Interviewer: The target is a GRAM domain-containing protein from Bacteroidota: MSANIREKLEAEKIVKDEPAMWVDSASVMQNGRLILTSKHLVFMLNDAQNAAITIDLDTINAISNETVLVDSNIMSVTYLQYDNVKFSVLNYEDWEKAIEGQRIQPHI

The starting antibody Fv, numbered sequentially along each chain, is: VH: QVQLQESGPGLVAPSQSLSITCTVSGFSLTSYEVNWVRQPPGKGLEWLGMILDNGYADYNSALKSRLSISKDNSKSQVFLKMNSLHTDDTARYYCARQEGSYFDYWGQGTTVTVSS VL: DIVLTQSPASLSASVGETVTITCRASGNLFGNVAWYQQKQGKSPQLLVYYASTLADGVPSRFSGSGSGTQYSLKINSLQPDDFGSYYCQHQNFDYATFGGGTKLEIK

Designer: All structures and binding effects here are computed predictions, not measurements.

Interviewer: Light-chain Asn92 in CDR-L3 hydrogen-bonds to the target's Thr54 and Ala51 backbone. What happens to binding in the N92E variant?

Designer: It is predicted to go down, so the starting design remains the incumbent. Glu92 only grazes those residues, and neighbouring light-chain Phe93 loses its backbone hydrogen bond to Thr54. Glutamate is longer and cannot donate to a backbone carbonyl, which may explain the loss.

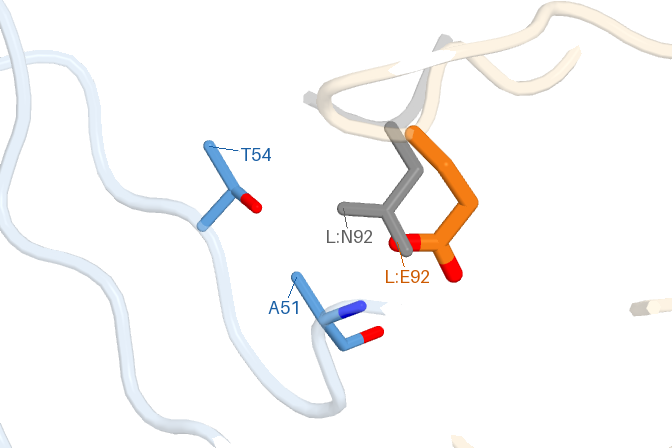
Light-chain N92E, with the old side chain gray, the new one orange, and target Ala51 and Thr54 blue. Only one of the repeated predictions is pictured each time, with dashes for its possible hydrogen bonds; only those that persist from model to model count as bonds in the text.

Interviewer: Heavy-chain Asp53 in CDR-H2 salt-bridges target Lys39, while Gly100 in CDR-H3 brushes target Asp56. Is D53E+G100K favourable or unfavourable?

Designer: Favourable, by prediction, and both mutations enter the incumbent. Lys100 forms a salt bridge with target Asp58, while Glu53 makes little contact with Lys39. The new charge pair could be responsible, but neither mutation is tested alone.

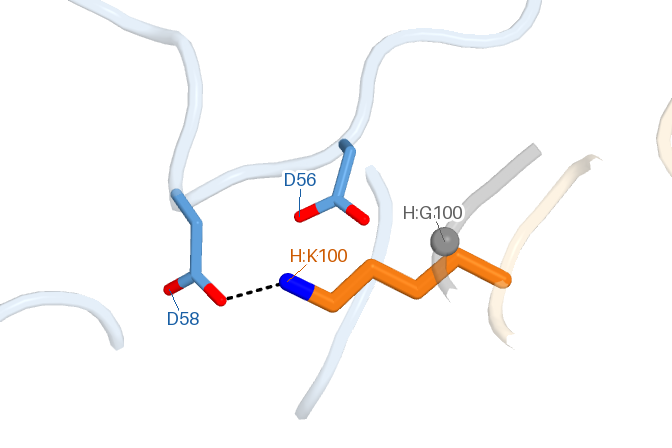
Heavy-chain G100K with target Asp56 and Asp58.

Interviewer: Light-chain Phe30 in CDR-L1 rests against target Trp22 and Ile53, and Tyr95 in CDR-L3 against target Asn50. Could F30H+Y95I boost binding?

Designer: No, predicted binding falls sharply. The variant cannot be placed reliably on the target, and either mutation could be at fault.

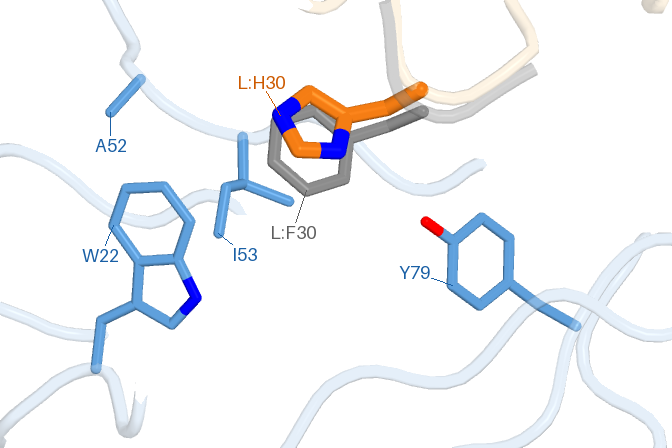
Light-chain F30H with target Trp22, Ile53 and Tyr79.

Interviewer: Light-chain Tyr50 in CDR-L2 touches target Asp56, Thr59 and Leu80, hydrogen-bonding to Asp56. Would the Y50R variant lose grip?

Designer: No, its predicted grip stays about the same, and the incumbent keeps tyrosine. Arg50 retains the packing and salt-bridges target Asp56 and Asp58. The cost of stripping water from those charges may cancel their attraction.

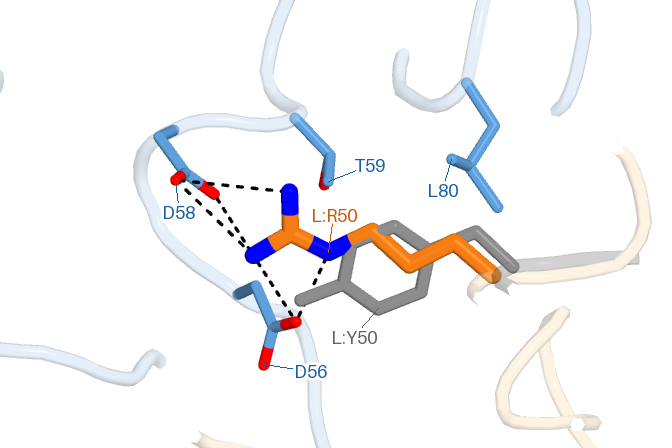
Light-chain Y50R with target Asp56, Asp58, Thr59 and Leu80.

Interviewer: Say we engineer F30L into the light chain, replacing the ring against target Trp22 and Ile53. Gain, loss, or no real change?

Designer: A large predicted loss, with no trustworthy bound arrangement. Leucine is still hydrophobic, so these target strands seem to need the flat ring as well.

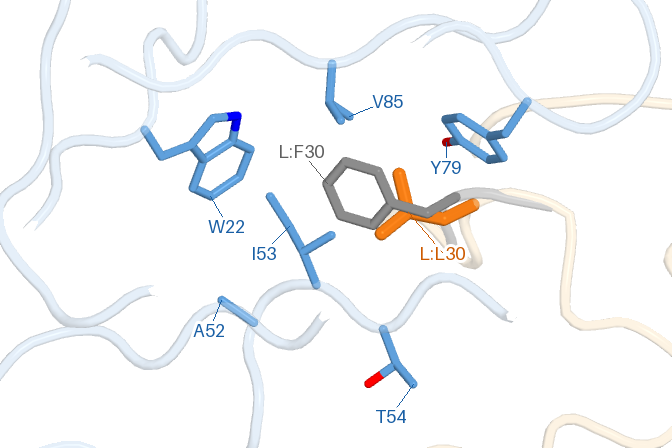
Light-chain F30L with target Trp22, Ile53 and Val85.

Interviewer: Light-chain Gln91 in CDR-L3 has no consistent contact with the target. What happens to binding with Q91P?

Designer: It is expected to go up, making this the incumbent. Pro91 has no consistent contact either, though heavy-chain Tyr56 now touches target Asn4. The contacts do not really explain the gain; proline might steady the loop carrying light-chain Asn92 and Phe93.

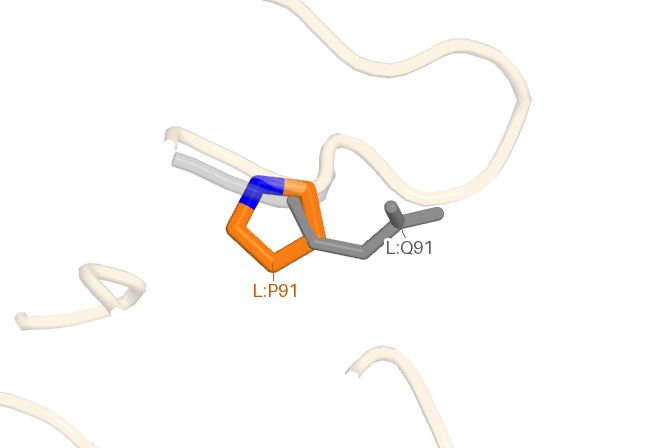
Light-chain Q91P, with no target residue near enough to draw.

Interviewer: Light-chain Phe30 lies against target Trp22 and Ile53, and its backbone hydrogen-bonds to target Tyr79. Is F30W favourable or unfavourable?

Designer: Strongly unfavourable in the prediction, which leaves the binding mode uncertain. Tryptophan is aromatic too, but its double ring may be too bulky here.

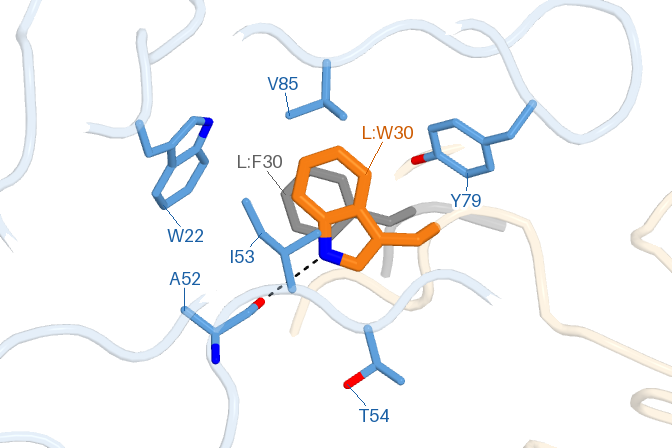
Light-chain F30W with target Trp22, Ile53 and Tyr79.

Interviewer: Light-chain Asn32 in CDR-L1 hydrogen-bonds to the backbone of target Thr54. Could N32L boost affinity?

Designer: No, it is predicted to reduce it. Leu32 sits against Thr54, but its side chain cannot hydrogen-bond, probably leaving a polar group on that strand without a partner.

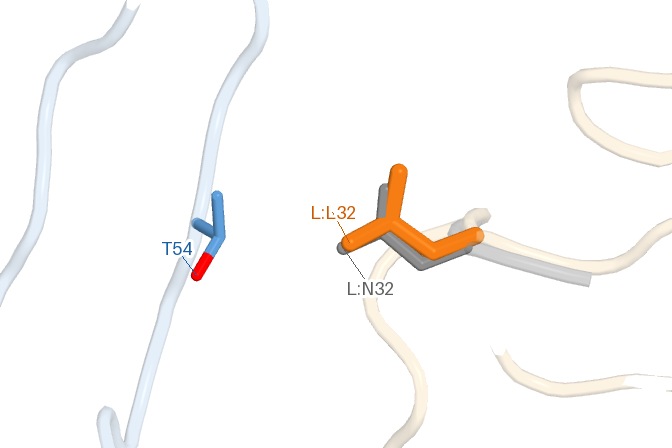
Light-chain N32L with target Thr54.

Interviewer: Light-chain Gly31 in CDR-L1 scarcely reaches target Leu80 and Asp83. If the G31K variant were made, would it lose grip?

Designer: No, its grip is expected to tighten, and it becomes the incumbent. Lys31 lies along both residues and salt-bridges Asp83, while several heavy-chain contacts shift. Lysine plausibly suits this spot by offering a hydrocarbon stem to the leucine and a positive tip to the aspartate.

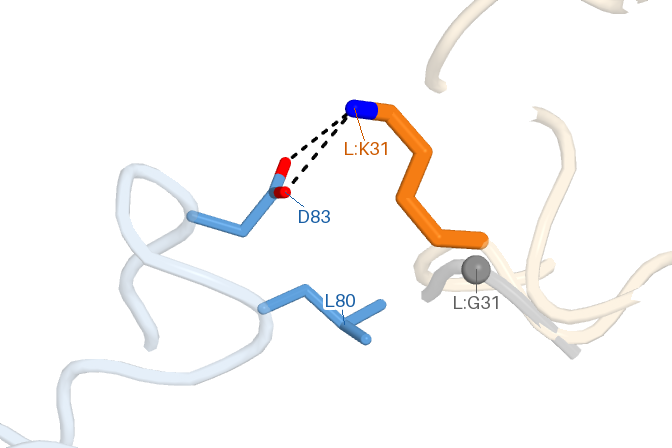
Light-chain G31K with target Leu80 and Asp83.

Interviewer: Say we engineer light-chain K31I+N92D, replacing that lysine and the asparagine bonded to target Ala51 and Thr54. Gain, loss, or no real change?

Designer: A large computed loss, without a dependable model of the complex. Isoleucine cannot form the salt bridge and aspartate lacks asparagine's hydrogen-bond donor, so both could contribute.

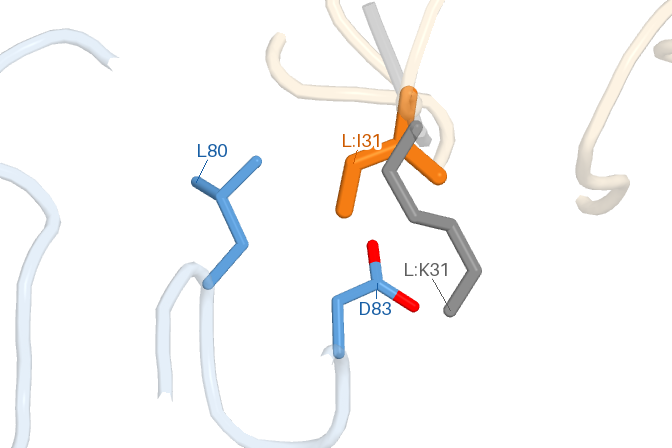
Light-chain K31I with target Leu80 and Asp83.

Interviewer: Heavy-chain Tyr56 in CDR-H2 leans on a target helix at Glu7, Lys8 and Ala11. What happens to binding with Y56S?

Designer: Modelled binding goes up, and the mutation joins the incumbent. Ser56 touches and hydrogen-bonds to Glu7. Among other shifts, heavy-chain Leu52 gains contact with Glu7 and Ala11, and heavy-chain Glu33 switches its salt bridge from target Lys39 to Lys8. A smaller side chain may let the loop settle against the helix.

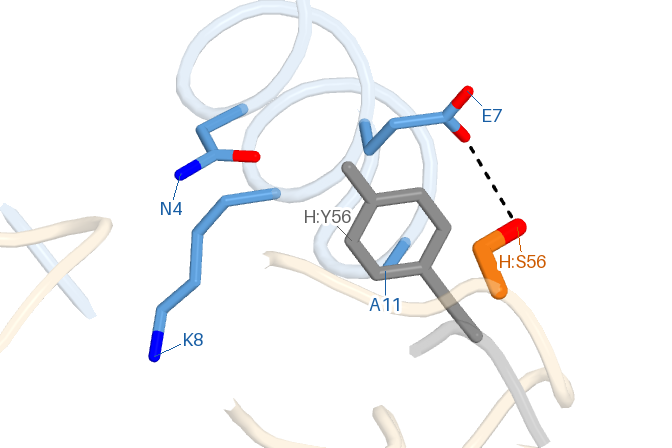
Heavy-chain Y56S with target Glu7, Lys8 and Ala11.

Interviewer: In CDR-H2, heavy-chain Leu52 now meets target Glu7, Lys8 and Ala11, and the heavy-chain Tyr59 backbone hydrogen-bonds to target Asn4. Is L52Y+Y59F favourable or unfavourable?

Designer: Unfavourable, as modelled. Tyr52 keeps only Lys8, Phe59 has no lasting contact, and heavy-chain Ser56 loses its bond to Glu7. The larger residue at 52 may displace the helix, though the two mutations' effects cannot be separated.

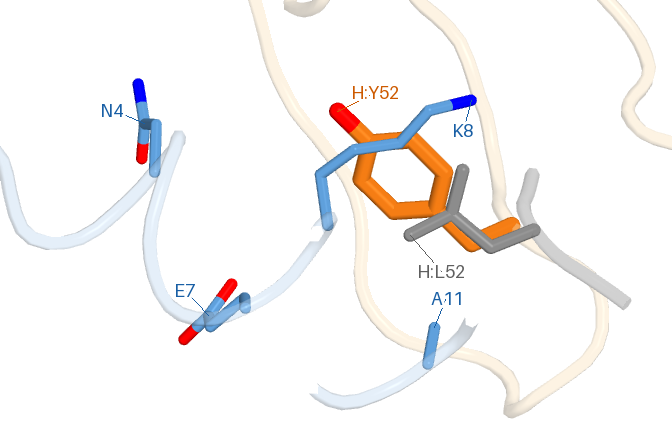
Heavy-chain L52Y with target Glu7, Lys8 and Ala11.

Interviewer: Could heavy-chain L52K, at that same contact with target Glu7, Lys8 and Ala11, boost binding?

Designer: No, it is predicted to weaken binding greatly, and no clear docking emerges. Although Glu7 is nearby, the lysine would probably bury a positive charge beside target Lys8.

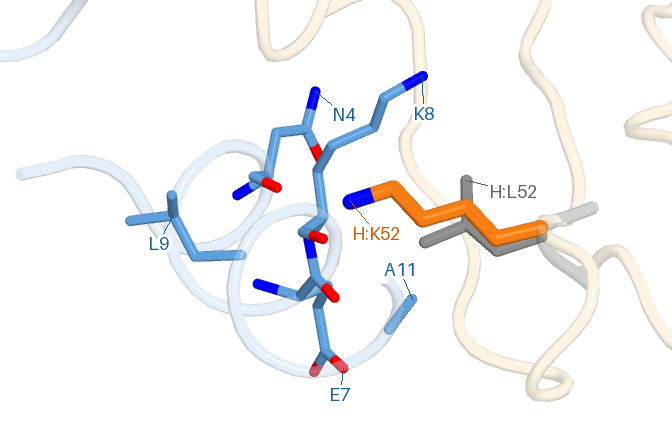
Heavy-chain L52K laid onto the incumbent's pose, with target Glu7, Lys8 and Ala11.

Interviewer: Light-chain Phe30 currently touches target Trp22, Ile53 and Val85, with its backbone bonded to Tyr79. Would F30H alone loosen the grip?

Designer: Yes, the predicted grip loosens drastically, leaving the contacts unresolved. Histidine is smaller and more polar, probably a poor match for this hydrophobic patch. It could therefore account for the F30H+Y95I result by itself.

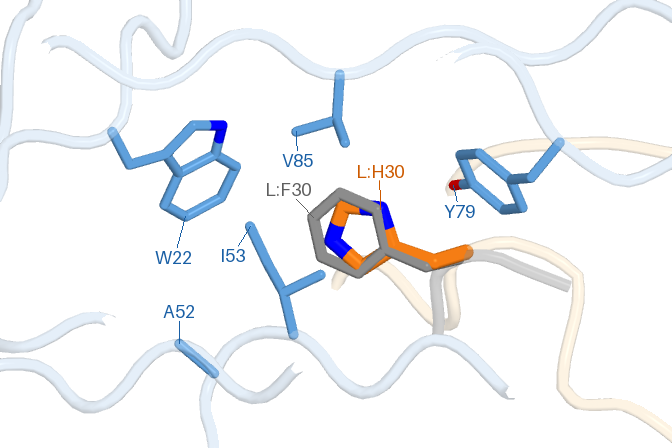
Light-chain F30H with target Trp22, Ile53 and Val85.

Interviewer: Say we engineer light-chain F30Y+Y95D, changing the ring on that patch and the one against target Asn50. Gain, loss, or no real change?

Designer: A large expected loss, with no reliable placement. The added hydroxyl may be unwelcome among nonpolar residues, but trading Tyr95's ring for a charge could also matter.

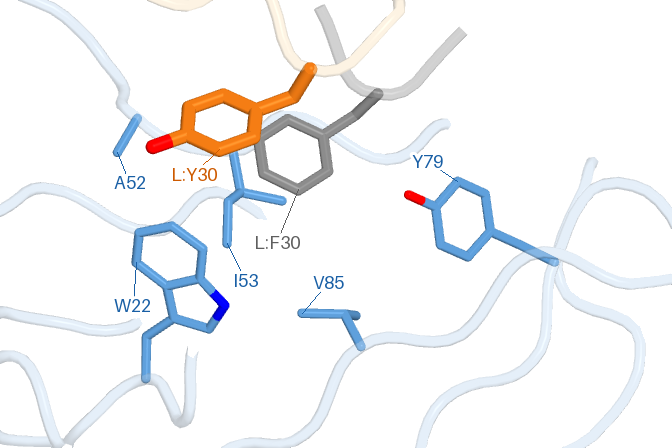
Light-chain F30Y with target Trp22, Ile53 and Val85.

Interviewer: Heavy-chain L52I swaps the leucine against target Glu7, Lys8 and Ala11 for its isomer. What happens to binding?

Designer: Computed binding goes down. Ile52 keeps Lys8 and Ala11 but loses Glu7, and light-chain Asp94 loses its backbone bond to target Asn4. With size unchanged, branching nearer the backbone seems to fit the helix less well.

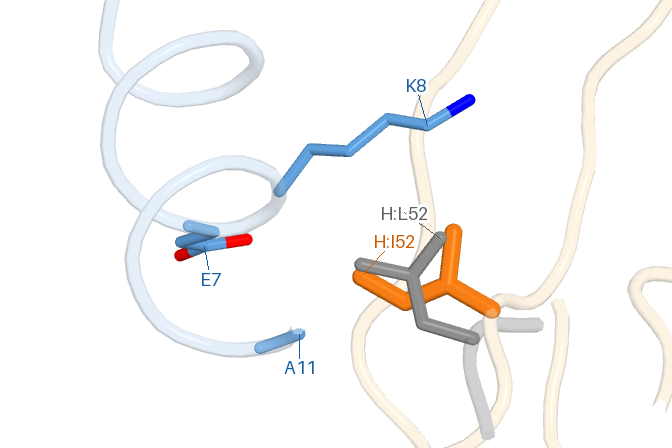
Heavy-chain L52I with target Glu7, Lys8 and Ala11.

Interviewer: Light-chain Asn32 and Asn92 hydrogen-bond to the target backbone at Thr54 and Ala51, respectively. Is N32L+N92Y favourable or unfavourable?

Designer: Predicted to be very unfavourable, with no convincing bound structure. The drop exceeds that of N32L in an earlier incumbent, suggesting that removing both amides compounds the damage.

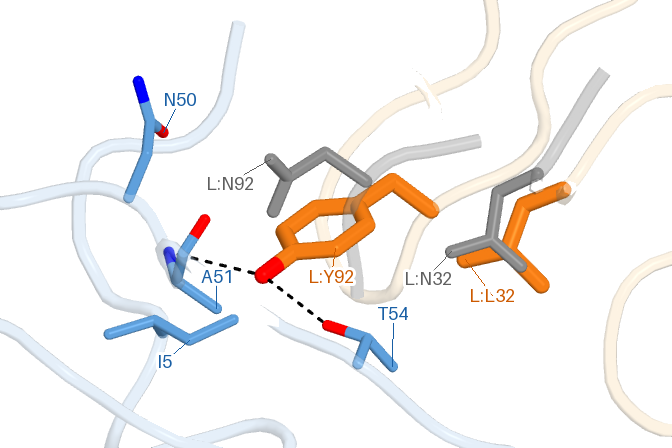
Light-chain N32L+N92Y with target Asn50, Ala51 and Thr54.

Interviewer: Which design comes out best overall?

Designer: The one carrying heavy-chain D53E+Y56S+G100K and light-chain G31K+Q91P. It is predicted to bind far better than the start, with a confidently modelled interface in which heavy-chain Glu53 does salt-bridge target Lys39.

Its sequence is: VH: QVQLQESGPGLVAPSQSLSITCTVSGFSLTSYEVNWVRQPPGKGLEWLGMILENGSADYNSALKSRLSISKDNSKSQVFLKMNSLHTDDTARYYCARQEKSYFDYWGQGTTVTVSS VL: DIVLTQSPASLSASVGETVTITCRASGNLFKNVAWYQQKQGKSPQLLVYYASTLADGVPSRFSGSGSGTQYSLKINSLQPDDFGSYYCQHPNFDYATFGGGTKLEIK

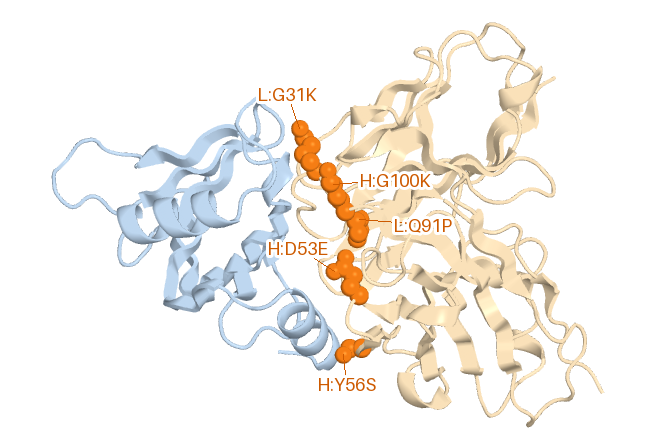
The final complex, with the target pale blue, the binder pale orange and the mutated side chains as orange spheres.

Interviewer: What does this target want from a binder?

Designer: In the light chain, the predictions favour phenylalanine at 30 against target Trp22, Ile53 and Val85, asparagines at 32 and 92 to bond with the target backbone, lysine at 31 beside target Asp83, and proline at 91. Position 50 accepts tyrosine or arginine. Light-chain Phe93 nestles between the target's first helix and its strands, though no variant tests it.

In the heavy chain, they favour leucine at 52 and a small, polar serine at 56 against that helix. Lys100 facing target Asp58 is supported only together with Glu53.

They disfavour reshaping light-chain Phe30 or heavy-chain Leu52, even conservatively, and replacing the two light-chain asparagines. Positive charge appears useful beside some target aspartates, but is best kept off heavy-chain position 52, next to target Lys8.